Engineer: The target is a glycerophosphodiester phosphodiesterase family protein from Gulosibacter.

Target sequence: MHYFDQQTPRVIAHRGESSTAPENTAAAFHSALELGADVLETDIHVTADNRAVLWHDPVLARWDDTPTVISSLTLAQLQSRRRGPHHILELGEALAQFPRTRFNIDVKTPAAIAATATAIRETGASHRVLLTSFDQRTIDALRALVPDSFFGTGQQAVMQAVIAVALRSKRLLRRALDGADAVQIPAAVRGLSLVSPRLMDAYRRHAREVHVWTVNDAELMQRLLVVGVAGIITDQPALARQVIDRVEDGAGAQE

Starting minibinder: MKKKPKELMEEALIEVLKFVLENGDIDLDFDIDFDKIYNDEKLQLEFAKQLKKILEKFKKIYKN

This is the structural model for those sequences.
């Protein structure tokens, strides 16, 4: 299974589906898949004993209401802090539990690079994983360790691409998006649309797909699909599936 | 509550980029080493000042 072999557009479930289970848990992932998600999106921090774990914040405040720092706990200590029947997953555990699922993995700290790469290699999951980070240097380090995986863009690379388009510089654009398999962006930054026709054309010449996060509004989902966005990163996978089906039916009817 | 030089530069840059990308015919003439600017707070402040001047000029031209 290759991450990009699946038909687009994709529903990418932001931290799974968490209306009835905590985010980034196995239950949230099962719910997202049942509701029509094509990809599970998650976040990585690292434990004191160098294990990659699925959680967004560096602290456990939103999990157990404590200020505990994830990197101060071993994996065993972290997983003993249960939320009802749920525990925070280790990345290798998640990749093994969902062996036929595509993952979009956001690595939140450079300290997690080695542990992330190890989990991906040990589970044989490289071909179905897309790796990204806010920090392009983290992405570049991950690419060196798991070159068979797929990669997103950092924030600086996206802004450099926008500047390159404004300057009409093909050289700067190629440099900004070098190595990116997907451009993963918000729809706008401080009132600047990142999905305008000029920008979408530029991204699609240099990356396989454009994905937009985090989109929970049906009307916005529809507009993004019309302009060629190939992935909707959402907290509402059922809604995104419904919107995609509606757009595809409308396109078929008009042809 | 003072904004850092990088933040001031990025805000001004985004506003200029918005005008350029929305108005097609704007010629943006920067010969800029972005790696150098992102590592130098003095250059960030100088670039932010230049961008604000350009933005004020754009607002006068496109206010109609």
């Amino acid at each position: 299974m290759h991450y990009f072999d699946q038909q687009t557009p994709r529903v990418i479930a932001h931290r799974g589906e968490s209306s009835t289970a905590p985010e980034n848990t196995a239950a949230a992932f099962h719910s997202a898949l049942e509701l029509g998600a094509d990809v599970l999106e998650t976040d990585i921090h690292v434990t004191a004993d160098n294990r990659a774990v699925l959680w967004h914040d560096p602290v456990l405040a939103r999990w157990d209401d404590t200020p505990t720092v994830i990197s101060s706990l071993t994996l065993a200590q972290l997983q003993s802090r249960r939320r009802g029947p749920h525990h925070i997953l280790e990345l290798g555990e998640a990749l093994a539990q969902f062996p036929r699922t595509r993952f979009n993995i956001d690595v939140k700290t450079p300290a997690a690079i080695a542990a992330t790469a190890t989990a991906i290699r040990e589970t044989g999951a490289s071909h179905r994983v897309l790796l990204t980070s806010f920090d392009q240097r983290t992405i570049d380090a991950l690419r060196a360790l798991v070159p068979d995986s797929f990669f997103g863009t950092g924030q600086q690379a996206v802004m450099q691409a926008v500047i390159a388009v404004a300057l009409r510089s093909k050289r700067l654009l190629r440099r900004a998006l070098d190595g990116a398999d997907a451009v993963q962006i918000p729809a706008a930054v401080r009132g600047l649309s990142l999905v305008s026709p000029r920008l979408m054309d530029a991204y699609r010449r240099h990356a396989r797909e454009v994905h937009v996060w985090t989109v929970n509004d049906a009307e916005l989902m529809q507009r993004l699909l019309v302009v060629g966005v190939a992935g909707i990163i959402t907290d509402q996978p059922a809604l995104a599936r419904q919107v995609i089906d509606r757009v595809e039916d409308g396109a078929g009817a008009q042809e | 509550m003072k904004k850092k030089p990088k933040e001031l530069m990025e805000e001004a840059l985004i506003e200029v980029l918005k005008f350029v990308l929305e108005n097609g015919d704007i010629d943006l003439d920067f010969d800029i080493d972005f790696d150098k600017i992102y590592n130098d707070e003095k250059l960030q402040l100088e670039f932010a000042k230049q961008l604000k001047k350009i933005l004020e000029k754009f607002k006068k031209i496109y206010k109609n």

Analyst: Every structure and binding outcome here is a model's prediction, with nothing measured.

Engineer: Could Leu28Glu, in a binder loop, strengthen predicted binding over the starting design?

Analyst: No, it is predicted to reduce binding. Leu28 rests against the target's Leu167, and with glutamate the binder has no reliable placement. A charge probably suits that greasy neighbour poorly. The starting design remains our reference.

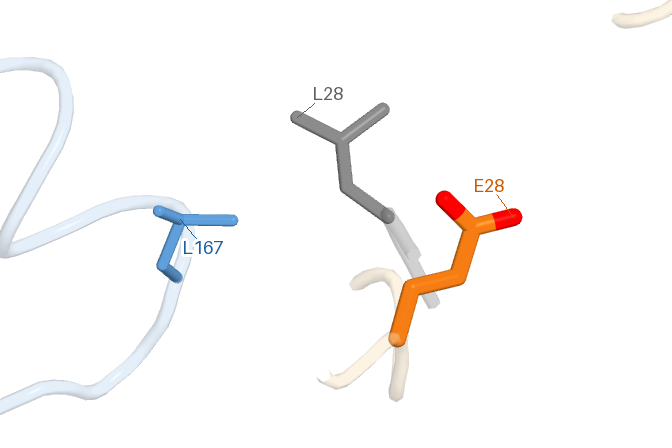
Leu28Glu overlaid on the earlier pose near target Leu167, with the old side chain gray, the new one orange and the target blue. These views use one predicted model apiece and draw its polar contacts as dashes; the discussion ignores those that don't recur across predictions.

Engineer: What is the expected outcome of the loop mutations Asp35Trp, Tyr38Phe and Asn39Trp together?

Analyst: Greatly improved predicted binding. Asp35 only grazes the target, and Tyr38 and Asn39 make no lasting contact. Now Trp35 lies against target Gln160, Leu172, Arg175 and Ala176, Phe38 against Gln156, Met159 and Gln160, and Trp39 against Arg137 and Gln156. Elsewhere, binder Lys6 gains a hydrogen bond to target Gln155, and Leu17 reaches target Val162 and Leu192.

The rings probably help by covering nonpolar surface, including the carbon stems of glutamine and arginine, though this trial cannot divide the credit. All three mutations enter the reference.

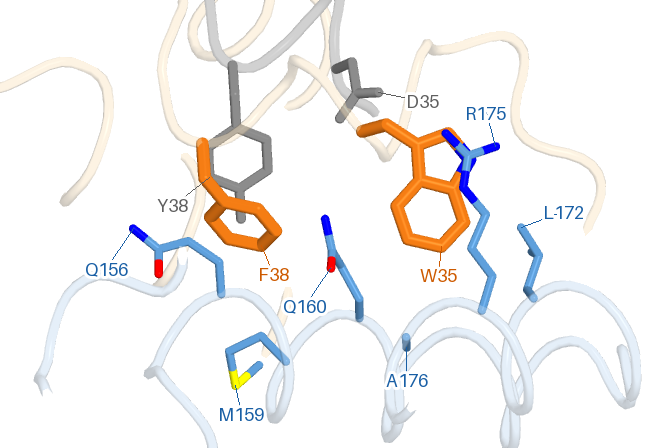
Asp35Trp and Tyr38Phe with target Gln156, Met159, Gln160, Leu172, Arg175 and Ala176.

Engineer: Relative to that reference, would Trp39Glu be expected to raise or lower binding?

Analyst: Lower it sharply, by prediction. Glutamate forms a salt bridge with target Arg137, but the ring's packing against Arg137 and Gln156 goes, as does binder Lys6's hydrogen bond. Pairing charges apparently cannot replace broad contact here.

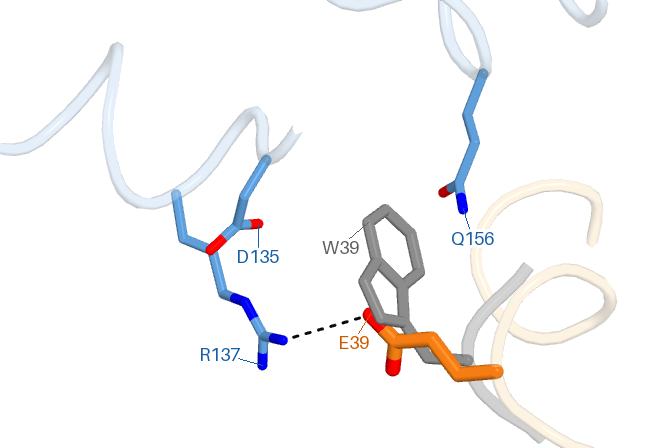
Trp39Glu with target Asp135, Arg137 and Gln156.

Engineer: Is weaker binding expected with Glu10His, Leu28Phe and Phe34Trp?

Analyst: Yes, much weaker binding is predicted. In the binder's first helix, residue 10 only brushes target Gln155 either way. In the loop, Phe28 keeps target Leu167 and adds Ala166, while Trp34 keeps the old contacts with Gln160, Ile163 and Leu167 and adds Leu172. Binder Lys6 loses its hydrogen bond, but the contacts do not readily explain so large a drop.

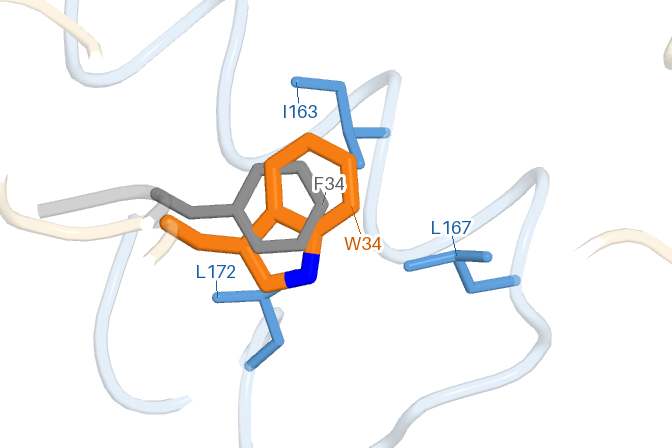
Phe34Trp with target Ile163, Leu167 and Leu172.

Engineer: With Ile14Val, in the first helix, would the binder lose grip?

Analyst: Yes, its modelled grip loosens. Ile14 touches target Met159, Val189, Arg190 and Leu192, whereas valine retains only Arg190. Being one carbon smaller seems to leave it short of the hydrophobic partners.

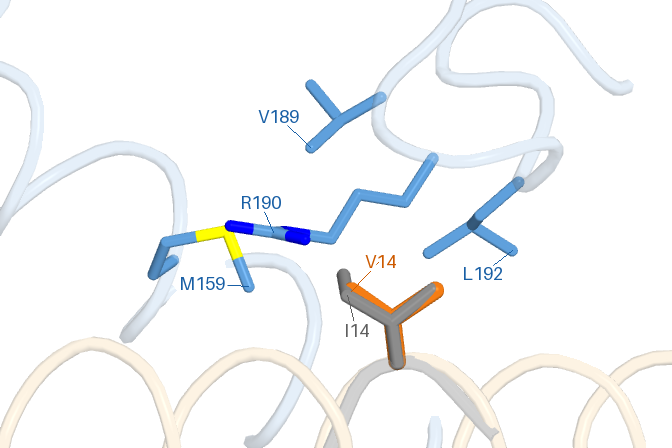
Ile14Val with target Met159, Val189, Arg190 and Leu192.

Engineer: Would Lys18Met, Leu21Ala and Leu28Phe be a gain or a loss?

Analyst: A large predicted loss. In the reference helix, Lys18 hydrogen-bonds to target Arg190's backbone and lies along Gly191 and Leu192, while Leu21 meets Ala166. Loop residue Leu28 meets target Leu167. The variant cannot be placed reliably. Methionine lacks lysine's donor group and alanine has little reach, so either could contribute.

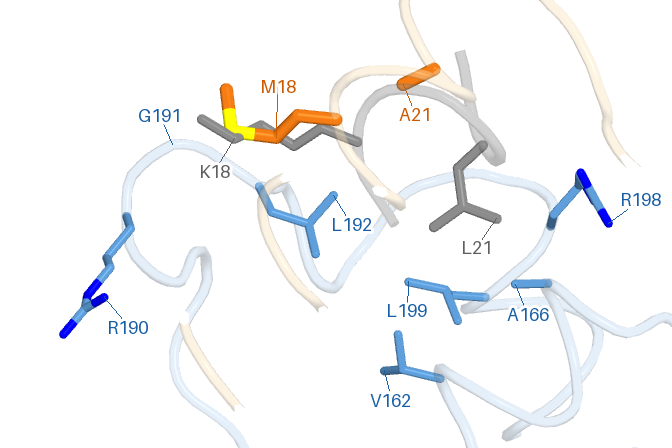
Lys18Met and Leu21Ala with target residues including Ala166, Arg190, Gly191 and Leu192.

Engineer: Could Leu17Ile, Phe38Tyr and Trp39Asn boost binding?

Analyst: No, computed binding falls steeply, with no dependable bound arrangement. Two mutations restore starting loop residues that had no stable contact. The third moves the branch point of helix residue Leu17, which fits against target Val162, Ile163 and Leu192. Their effects cannot be separated.

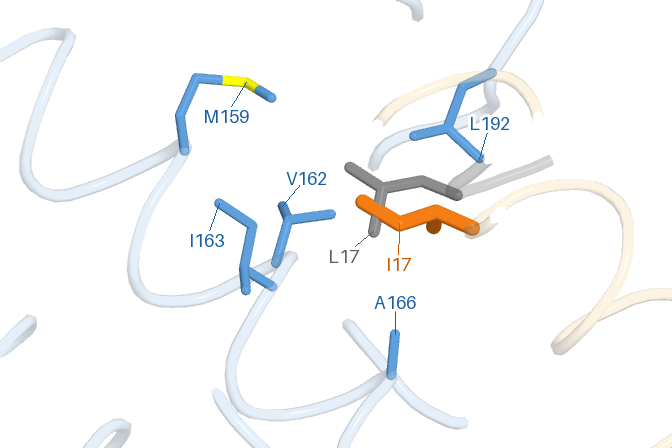
Leu17Ile with target Met159, Val162, Ile163, Ala166 and Leu192.

Engineer: What should we expect from Glu11Lys, Lys18Ser and Trp39Asp?

Analyst: Greatly diminished predicted binding. The new contacts are uncertain, but the old ones suggest reasons. Helix residue Glu11 forms a salt bridge with target Arg190, which lysine could repel. Serine may be too short for Lys18's hydrogen bond, and aspartate lacks Trp39's broad face.

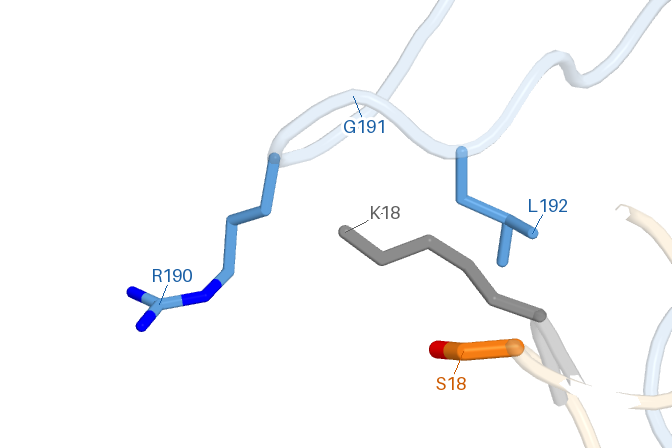
Lys18Ser with target Arg190, Gly191 and Leu192.

Engineer: Would Leu17Tyr alone raise or lower predicted binding?

Analyst: Lower it greatly, the prediction says. Leucine sits among target Val162, Ile163 and Leu192, and the tyrosine variant finds no convincing fit. That nonpolar patch may not accommodate a longer, rigid ring with a hydroxyl.

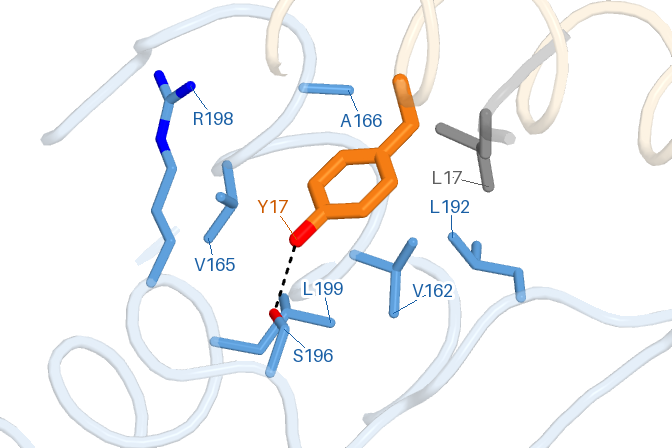
Leu17Tyr with target residues including Val162, Val165, Ala166 and Leu192.

Engineer: Would Trp39Asp be expected to bind less well than the reference?

Analyst: Yes, far weaker binding is predicted. Aspartate hardly reaches target Arg137 and Gln156, which tryptophan covers. Binder Lys6 also loses target Gln155, and Phe38 loses Met159. With both acidic replacements faring badly, the ring's coverage seems to matter more than the nearby positive charge.

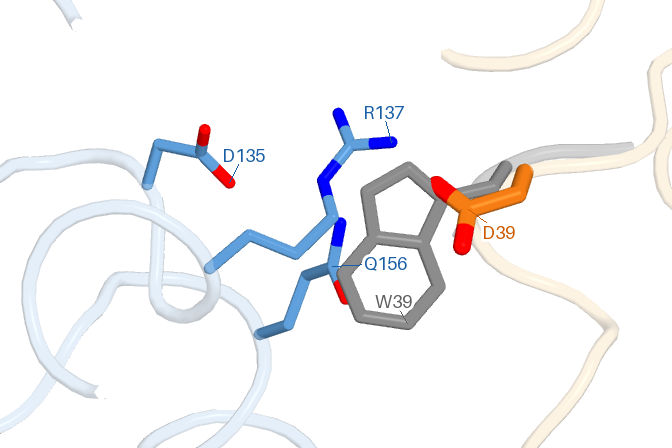
Trp39Asp with target Asp135, Arg137 and Gln156.

Engineer: Would the binder lose grip with Leu17Val, Lys18Leu and Val20Leu?

Analyst: Yes, its predicted grip loosens greatly, leaving its position unresolved. Valine may fall short of Leu17's hydrophobic partners, Leu18 cannot offer lysine's hydrogen bond, and Leu20 adds bulk where Val20 already meets target Ala166. Any of these helix mutations could be responsible.

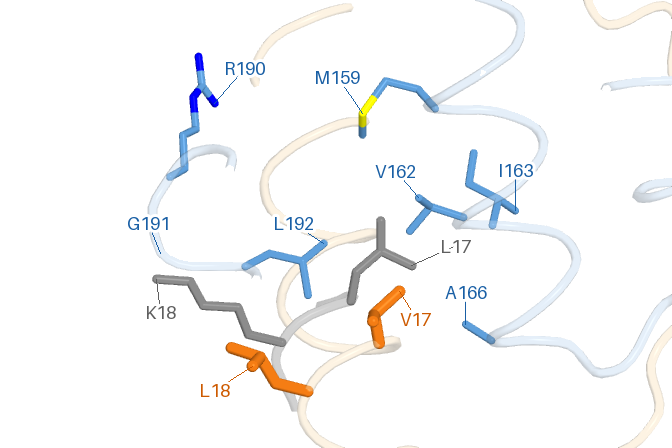
Leu17Val and Lys18Leu with target residues including Val162, Ile163, Arg190 and Leu192.

Engineer: Are the loop mutations Asp25Gln, Leu28Phe and Phe38Leu a gain or a loss?

Analyst: A heavy computed loss, without a trustworthy complex. In the reference, Asp25 skims target Arg168, Leu28 touches Leu167, and Phe38 spans Gln156, Met159 and Gln160. Losing that ring or the charge could hurt. Leu28Phe has now appeared in several unfavorable combinations, but never alone.

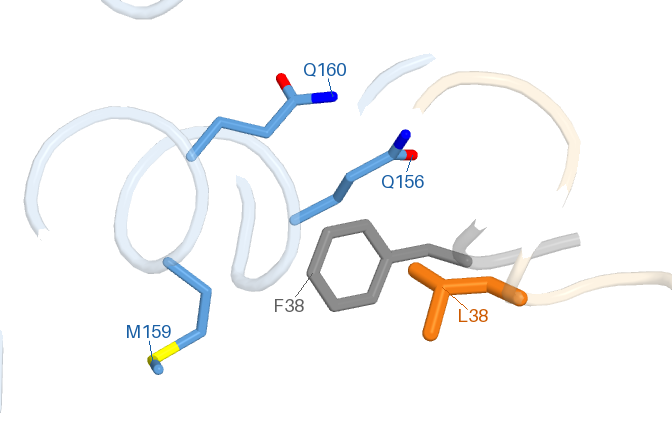
Phe38Leu with target Gln156, Met159 and Gln160.

Engineer: Could Glu11Trp, Lys18Gln and Leu21Gln strengthen modelled binding?

Analyst: No, they are predicted to weaken it. Trp11 stays against target Arg190, but a backbone hydrogen bond replaces the salt bridge. Gln18 keeps only target Gly191. Gln21 leaves Ala166 for Leu192 and hydrogen-bonds to target Ser193's backbone. Binder Leu13 gains target Met159, while Val20 loses Ala166. The new contacts apparently do not repay those lost.

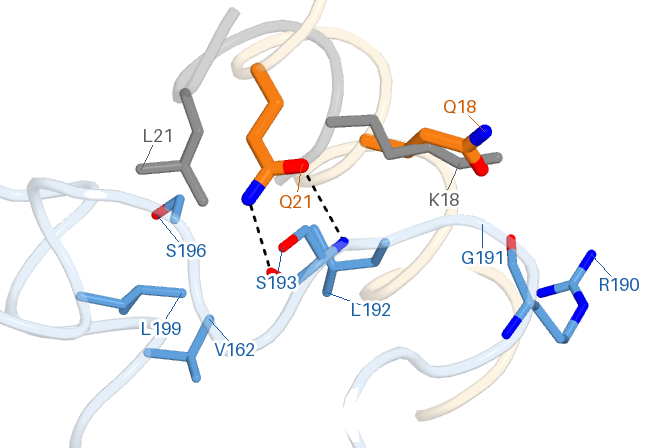
Leu21Gln and Lys18Gln with target residues including Arg190, Gly191, Leu192 and Ser193.

Engineer: What is the expected outcome of Glu10Asn, Val20Gln and Trp35Glu?

Analyst: Much poorer modelled binding, with no clear docking position. Glu10 has little contact to lose, but Val20 meets target Ala166, and Trp35 covers Gln160, Leu172, Arg175 and Ala176. Making those two binder positions polar plausibly costs packing, though neither mutation is isolated.

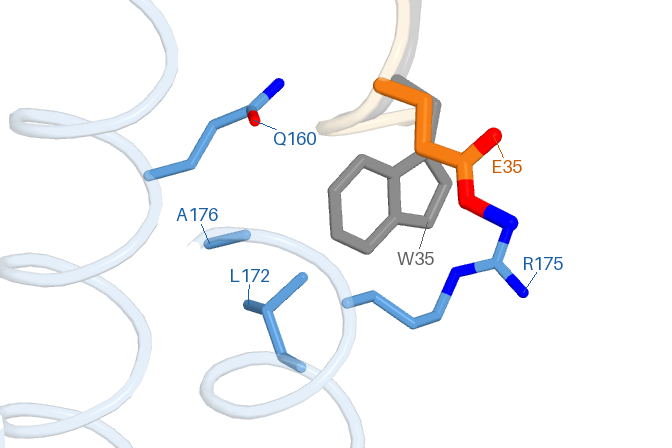
Trp35Glu with target Gln160, Leu172, Arg175 and Ala176.

Engineer: Would Leu21Phe be expected to raise or lower binding?

Analyst: Raise it greatly, by prediction. Leucine reaches only target Ala166, whereas phenylalanine also engages Val162, Val165, Arg198 and Leu199. Binder Phe30 gains contact with target Ile163 too. The ring appears to fill a largely hydrophobic space that leucine leaves open. This variant becomes the reference.

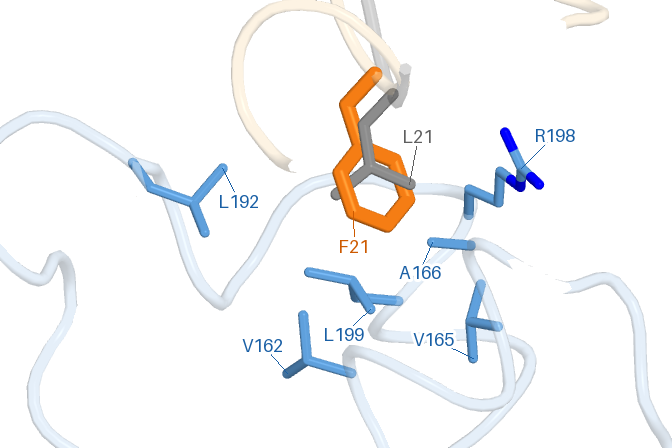
Leu21Phe with target Val162, Val165, Ala166, Leu192, Arg198 and Leu199.

Engineer: Is weaker binding expected from Phe21Ala, Asp25Asn and Leu28Val?

Analyst: Yes, far weaker binding is predicted, and the variant has no settled placement. Alanine removes the ring, and neutral asparagine cannot keep the salt bridge Asp25 now makes with target Arg168. Leu28 only brushes target Leu167 in this reference, so the other two are likelier causes.

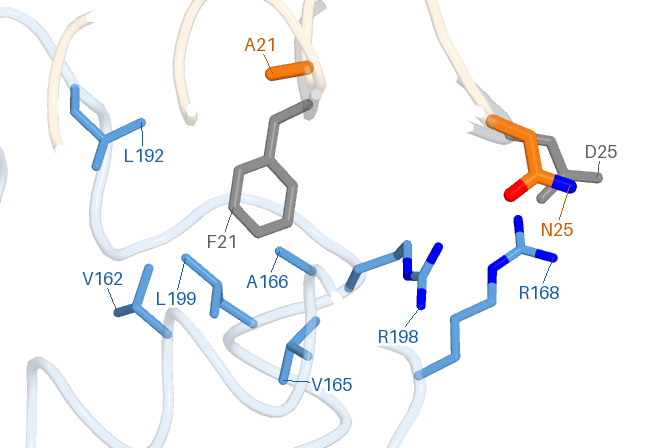
Phe21Ala and Asp25Asn with target residues including Val162, Ala166, Arg168 and Leu199.

Engineer: With Phe21Leu, Phe30Met and Trp39Phe, would the binder lose grip?

Analyst: Yes, its computed grip loosens severely, and its contacts become uncertain. Phe21Leu undoes a large predicted gain. Met30 replaces a loop ring lying against target Ile163 and Leu167, and Phe39 offers target Arg137 and Gln156 a smaller face. Whether those two add to the loss is unclear, and the reference stands.

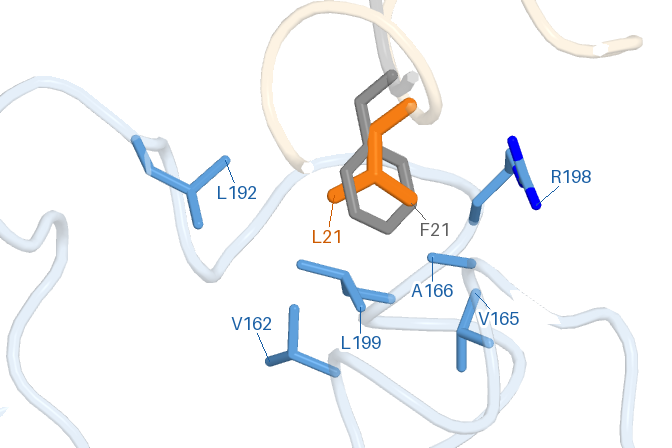
Phe21Leu with target Val162, Val165, Ala166, Leu192, Arg198 and Leu199.

Engineer: Which design is best overall?

Analyst: The one carrying Leu21Phe, Asp35Trp, Tyr38Phe and Asn39Trp. It is predicted to bind far better than the start, with a confidently modelled interface.

Final sequence: MKKKPKELMEEALIEVLKFVFENGDIDLDFDIDFWKIFWDEKLQLEFAKQLKKILEKFKKIYKN

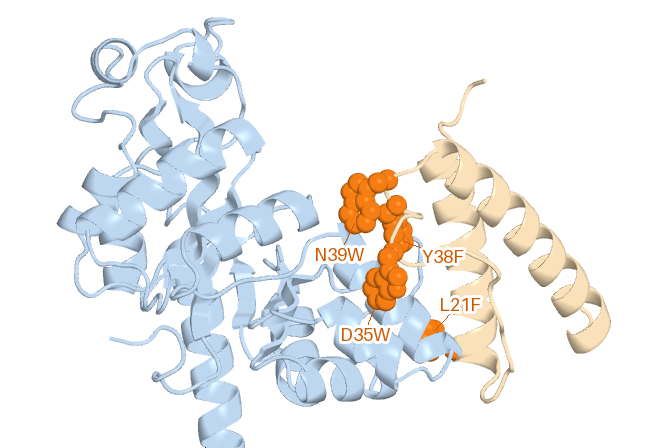
The final complex, with the target pale blue, the binder pale orange and side chains that differ from the start as orange spheres.

Engineer: What does this target want from a binder?

Analyst: The predictions favor well-fitted hydrophobic side chains along the binder's first helix: isoleucine at 14 for target Val189 and Leu192, leucine at 17 for Val162 and Leu192, and phenylalanine at 21 for the patch around Val165 and Leu199. In the loop, they favor tryptophan at 39 against target Arg137 and Gln156. Binder Phe30, Phe34, Trp35 and Phe38 cover the surface around target Gln160, Ile163 and Leu172, though their support comes only from combined mutations.

Polar contacts complete the modelled interface, with their individual worth untested: binder Lys6 and Glu10 hydrogen-bond to target Gln155, Glu11 pairs with Arg190, and Asp25 and Asp27 pair with Arg168. Binder Lys18, alongside target Gly191 and Leu192, also looks worth keeping.

The predictions argue against shrinking residue 14, tyrosine at 17, glutamate at 28, and either acid at 39, even with a target arginine next to it.